# Pairing a minibinder with a strand of a bacterial S26 peptidase

A lysine marks the end of a largely hydrophobic strand in the target, a bacterial Peptidase S26 domain-containing protein. It offers a partner its backbone, its long carbon chain and its positive charge, and an 86-residue minibinder is modelled against all three. Every structure and binding effect here is computed, not measured.

Target sequence: MFNLSGRWFPVVLWFMAAHLAFGRAYLVALNLTESLPGTIFLVEKGVMPARGELVAFRWEANWPYPHGSIFVKKLIGLPDSVVTANGRDFFVDGTSVGRAKERARTGEPLDIGLIGTIPEGHYYVAGSHPDSLDSRYRLTGWVGRNQIIGKAHRIF

Starting binder: SEAALRRALRDPYERIRDADDDDPVSFIIVVNIGDNQFVIDLDSDGIKTEKFSKDGVEVIYEVNDPAVYDNIEEAIDEIIDAIKSQ

The predicted pose of the binder on its target:
């Protein structure tokens, strides 16, 4: 009952002012920042993530990204997981992954990914973004254990 | 932001410095900026930073000496400067 006066009132006001200032500073900071505006991931090498966590792996193809580039996607399927599809809508163990688009953003056609039971040493990965290039597509396929670097964490 | 990258580098730097010699740890920090990817590989032997772009792969920072972990702020400054100069 006496908790709303005294020492906590200035703290609450500071949080409210910081919230409002942060919103406005956000717009200004986007115009003034010279730092790194992209994404940053921390990868624990040799540590395998659990299903639902982020996994980092090396890109094997030479297009659309350089060979050896690092992709970070959510680990959706493990060995013995069952991949099914209804047309271009993919499911792993009955849980929806999302739709495989017919074309890349740049217009190139994309073939749908594999269906069936995931073999030992292979993994199904997916991103949440509609344009994610992941295991819904033949180009990415099911990621081999030898491509996996480790468990990833998004920092920024 | 540069502050976020400094934080991302500090924790694995300290964990590798403090790791048991019998159970070493290693990390990769992946920084995506526009069409470029920077891969910072931190292990017990040293630190290596590669730039992946449409022009291929280029090593932009490399110290093959475990002593790099004795001077955290200097190494972090050098890595960030190398990335910013790209």

The binder's first strand, S26 to N32, forms backbone hydrogen bonds with target K45, V43, F41 and T39. Its second strand reaches target I70 and K45, its third meets target G68 and S69, and its N-terminal end rests on target I155 and F156. Each design is made from the best so far, called the working design, and only improvements carry forward.

## The middle of the paired strand

Think of I29G as a roughly neutral change for predicted binding. Binder I29 lies against target L42, whereas glycine only grazes target F41. Binder I33 picks up target P37 while binder A4 leaves target F156. The side chain at 29 seems dispensable, but without a gain, isoleucine stays.

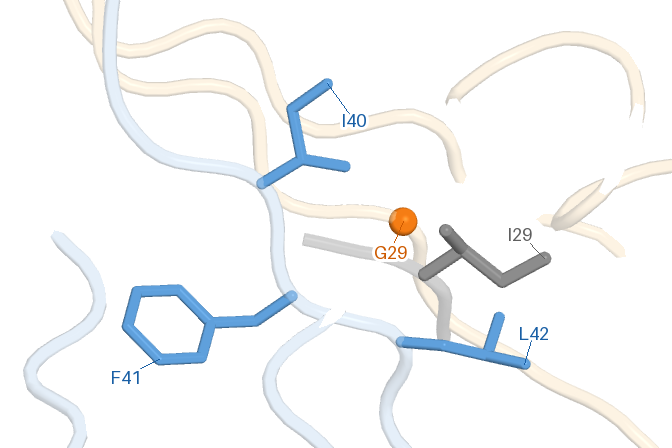
I29G, with the old side chain in gray, the new residue in orange and target I40, F41 and L42 in blue. In every panel, a dashed line is a polar contact in that particular model; a bond that most other predictions lack is treated as absent in the text.

Introduced into the working design, V30Y produces a large predicted loss in binding. Valine pairs with the backbone of target F41 and nestles against target I70. With tyrosine, no reliable pose emerges, perhaps because the ring is too bulky.

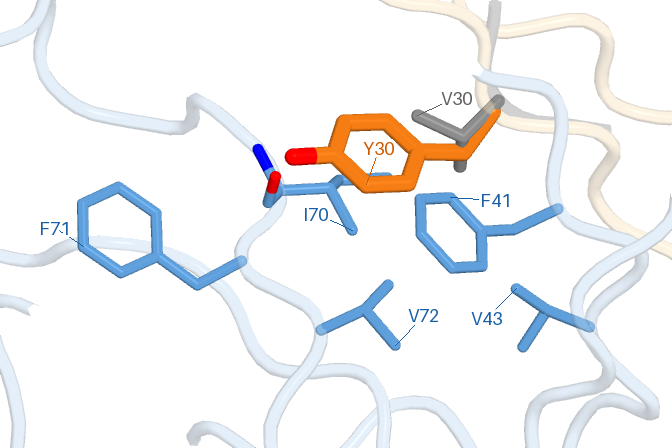
V30Y, laid onto the earlier pose, near target F41, V43 and I70.

The complex bearing S1D, V30I and N32Y is likely far looser than with the working design. Binder D1 still meets target F156, and I30 adds target V43. Binder Y32 trades a side-chain hydrogen bond to target T39 for packing against T39 and F41 and a bond to the target's I70 backbone. These contacts do not explain so large a loss.

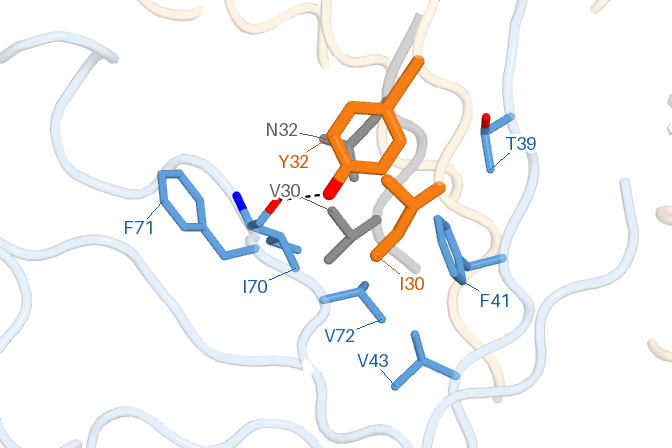
V30I and N32Y beside target T39, F41, V43 and I70.

Here is the call for V31Q with N32H: predicted binding is down. Binder Q31 stays on target I40, setting a polar amide against a hydrocarbon. H32 keeps the backbone pairing with target T39 but loses asparagine's additional hydrogen bond. The binder shifts, and either change could be responsible.

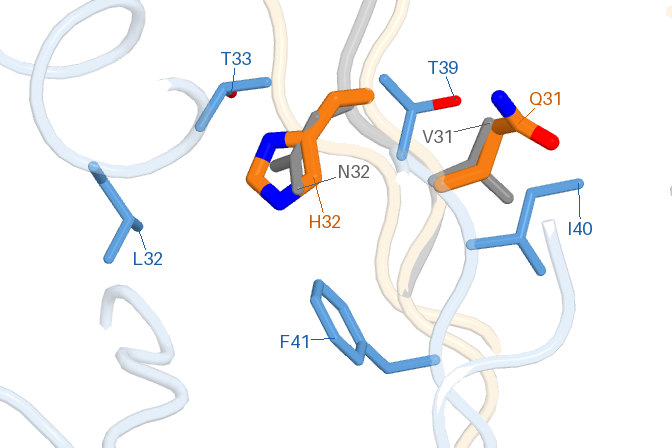
V31Q and N32H near target T39 and I40, with the old binder laid onto the new pose.

Against the target, the F27I and V30A variant is predicted to perform far worse than the working design. Binder position 27 leaves target L42 and E44 for target Y26 and V28, while position 30 leaves target F41 and I70 for target A29 and L30. The smaller side chains may no longer hold the strand against its original partner.

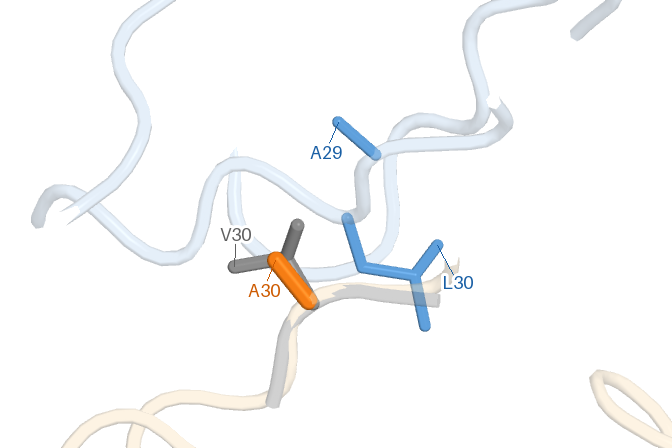
V30A near target A29 and L30, with the old binder laid onto the new pose.

## The aromatic contacts and neighboring strands

For F27V, V39L and K84R together, the expected consequence is a loss in binding. Binder V27 retains target L42 but not E44, and the pose moves. L39 still touches target I70, and binder position 84 makes no lasting contact either way. The missing ring is a plausible cause, though it is not isolated.

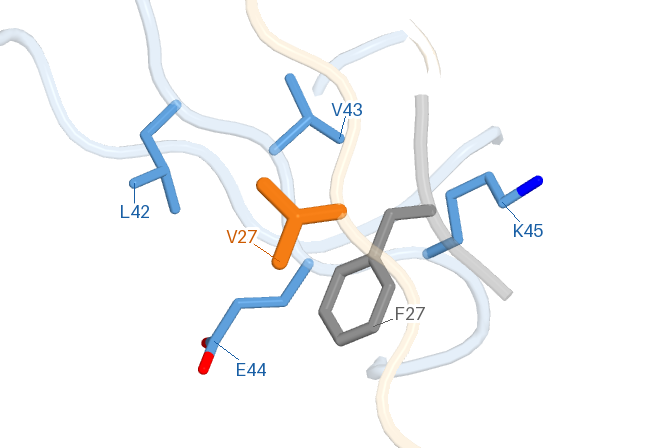
F27V beside target L42 and E44.

Think of F27I with F52R as a predicted downgrade. Binder position 27 again loses target E44. At 52, a ring lying on target G68 and S69 gives way to a positive charge near target R58, which probably repels it.

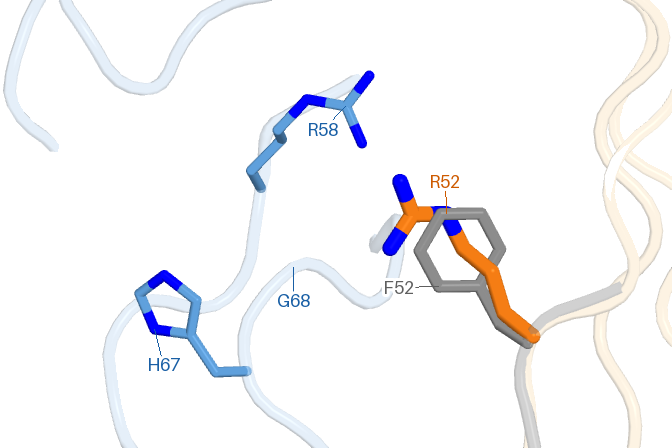
F52R near target R58 and G68, with the old binder laid onto the new pose.

Introduced together, E2K, I29A and D41N produce a loss in computed binding. Binder position 2 gives up a faint touch on target E34, alanine falls short of target L42, and the salt bridge from D41 to target K45 becomes a hydrogen bond. The binder shifts, making new contacts but loosening its first helix from target I155 and F156. Since glycine is tolerated at 29, the lost salt bridge is a reasonable suspect.

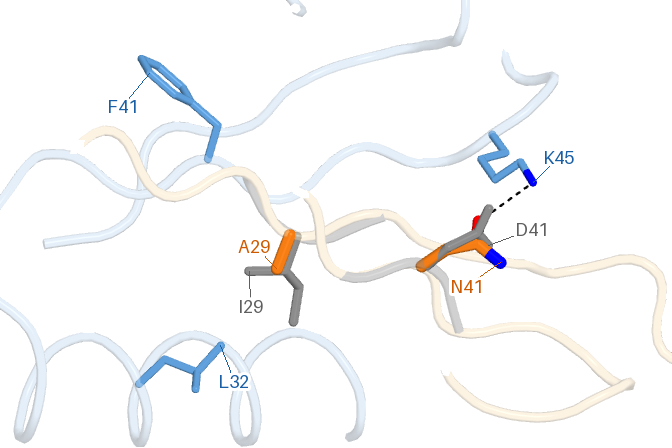
I29A and D41N near target L32, F41 and K45, with the old binder laid onto the new pose.

The complex bearing I29L and F52Y is likely tighter, and both changes enter the working design. Leucine keeps target L42, and tyrosine keeps target G68 and S69. Both preserve the chemistry of their positions and may refine the fit, but the unchanged contacts cannot show which helps.

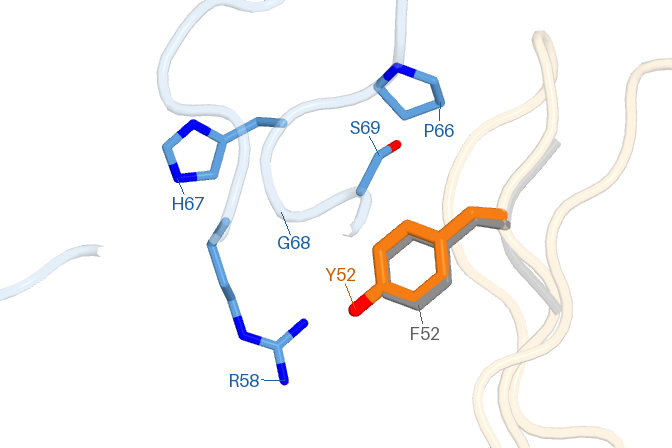
F52Y beside target R58, G68 and S69.

The call for G34N, V39L and D43Y is that modelled binding is down. Binder position 34 loses a glancing contact with target L36, L39 remains on target I70, and position 43 still only brushes target K45. The pose shifts, as in the earlier design with V39L, but no clear cause stands out.

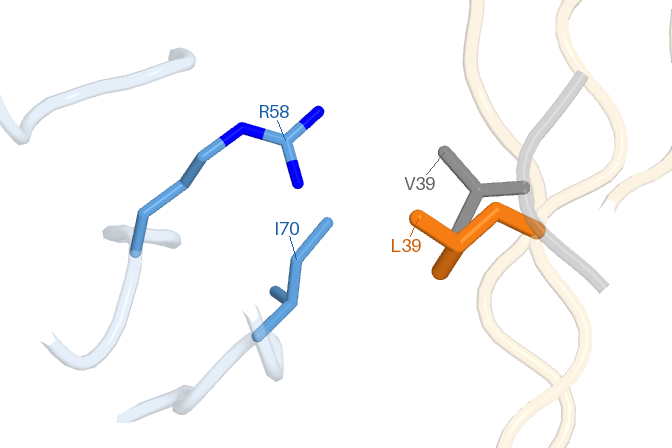
V39L beside target R58 and I70.

## The first helix and the lysine end of the strand

The L9I variant is expected to bind the target less well than the working design. Neither side chain keeps a stable contact with the target, so the effect may be indirect. Isoleucine branches close to the backbone and generally suits a helix less well than leucine.

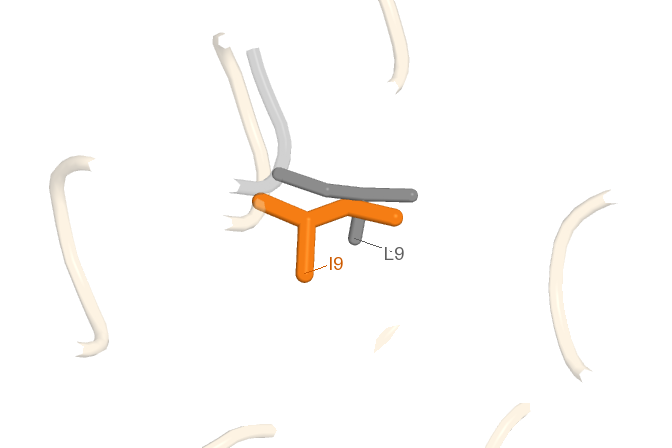
L9I, with no target residue close enough to be drawn.

For I28K, the predicted consequence is a large loss in binding. The backbone bond to target V43 survives, but the side chain swaps target I70 for I149 and brings a positive charge close to target K45 and R58. Repulsion is the likely penalty.

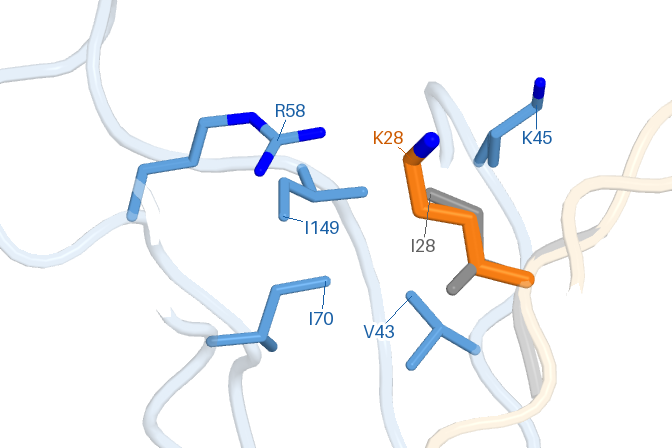
I28K among target K45, R58, I70 and I149, with the old binder laid onto the new pose.

Think of S26G with L29I as about neutral for computed binding. Glycine replaces serine's packing against target K45 with a backbone hydrogen bond, and position 29 holds target L42. As the pose adjusts, binder D43 forms a salt bridge with target K45 and Y52 reaches target P66. The added contacts bring no net benefit, and neither change is kept.

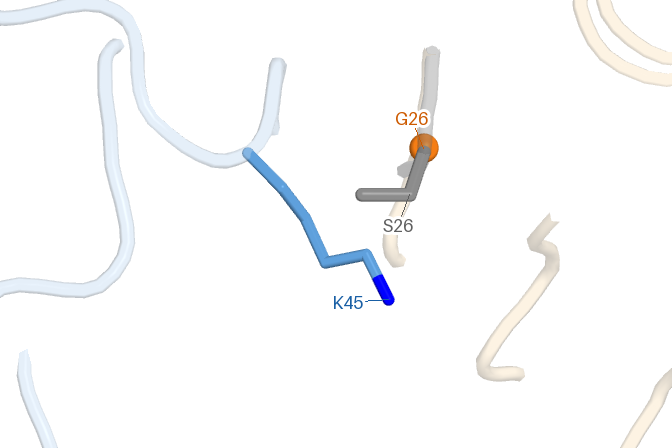
S26G beside target K45, with the old binder laid onto the new pose.

Placed in the working design, F27R and I28T produce a predicted loss in binding. Arginine keeps target L42 but loses target E44, despite their opposite charges. Threonine loses target I70, and the binder moves. Both positions become more polar, which may weaken their packing.

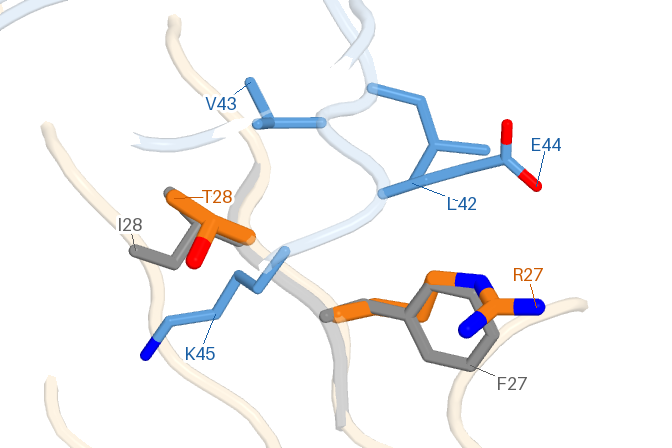
F27R and I28T along target L42 to K45, with the old binder laid onto the new pose.

With D21P, S26G and F27Y, the complex is likely tighter, and all three carry forward. Binder Y27 preserves the ring's contacts with target L42 and E44. The G26 backbone bond and D43 salt bridge to target K45 reappear, while P21 has no regular target partner but may stiffen its loop. Those K45 bonds also occur in a neutral design, so they may not explain the gain alone.

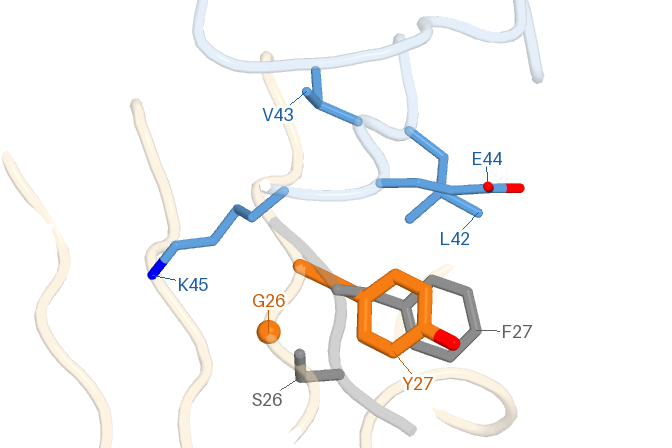
S26G and F27Y beside target L42, E44 and K45.

Here is the call for P12A: predicted binding is up, and the change is kept. Binder position 12 lets go of target L42, and binder L5 leaves target I40, so the contacts offer no obvious reason. Alanine may relax the first helix by restoring the backbone hydrogen-bond donor that proline lacks.

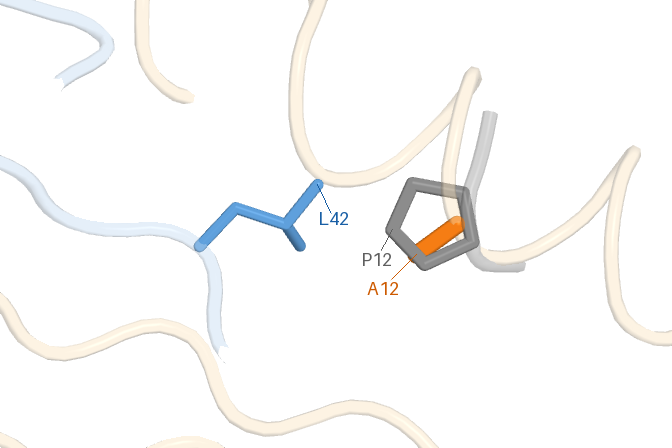
P12A near target L42.

## The two faces of the paired strand

Against the target, the S1D and I28T variant is predicted to fare worse than the working design. Binder D1 stays on target F156. T28 keeps its backbone bond to target V43 but no longer leans on target K45, and the pose shifts. This fits a preference for a larger nonpolar side chain at 28, although S1D may contribute.

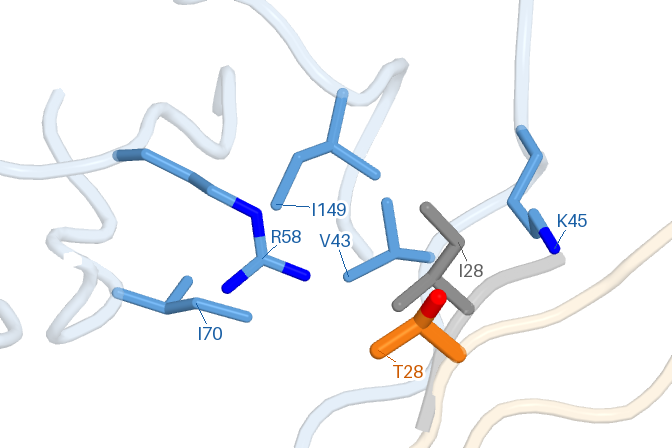
I28T near target V43, K45 and I70.

For V31N, the computed consequence is a large loss in binding. Valine sits against target I40, whereas the asparagine variant cannot be placed with confidence. As with glutamine here, a polar amide seems a poor match for that hydrophobic surface.

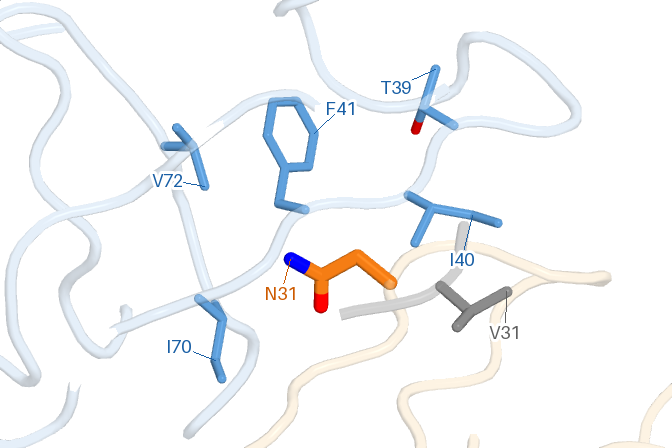
V31N, laid onto the earlier pose, near target T39, I40 and F41.

## The whole interface

The best design carries P12A, D21P, S26G, F27Y, I29L and F52Y. It is predicted to bind far better than the start, with a confidently modelled interface in which binder Y52 also hydrogen-bonds to target R58.

Final binder: SEAALRRALRDAYERIRDADPDDPVGYILVVNIGDNQFVIDLDSDGIKTEKYSKDGVEVIYEVNDPAVYDNIEEAIDEIIDAIKSQ

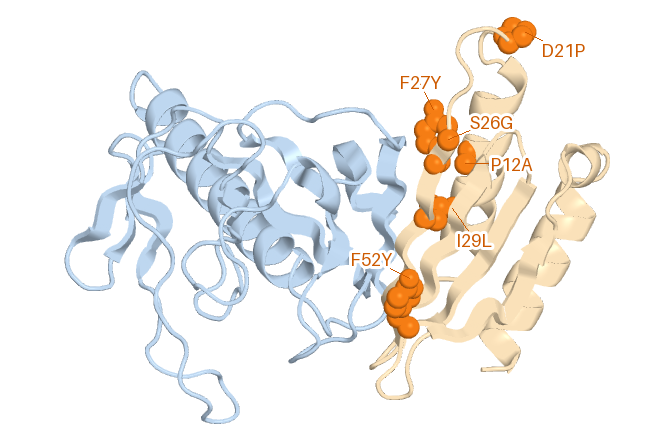
The final complex, with the target in pale blue, the binder in pale orange and side chains that differ from the start as orange spheres.

The predictions favor a binder strand paired with target T39 to K45. Along it, they prefer an aromatic ring at 27 against target L42 and E44, isoleucine at 28 beside target K45, and compact valines at 30 and 31 against target I70 and I40. Asparagine at 32 supplies an extra bond to target T39, while position 29 is more forgiving. Around the strand, the favored design has G26, D41 and D43 engaging target K45, Q37 and V39 on target I70, a ring at 52 over target G68 and S69, and alanine at helix position 12.

The predictions disfavor positive charge near target K45 and R58, a bulky ring at binder position 30, polar side chains at 28 or 31, and removal of the ring at 27, though that last lesson rests only on combined changes.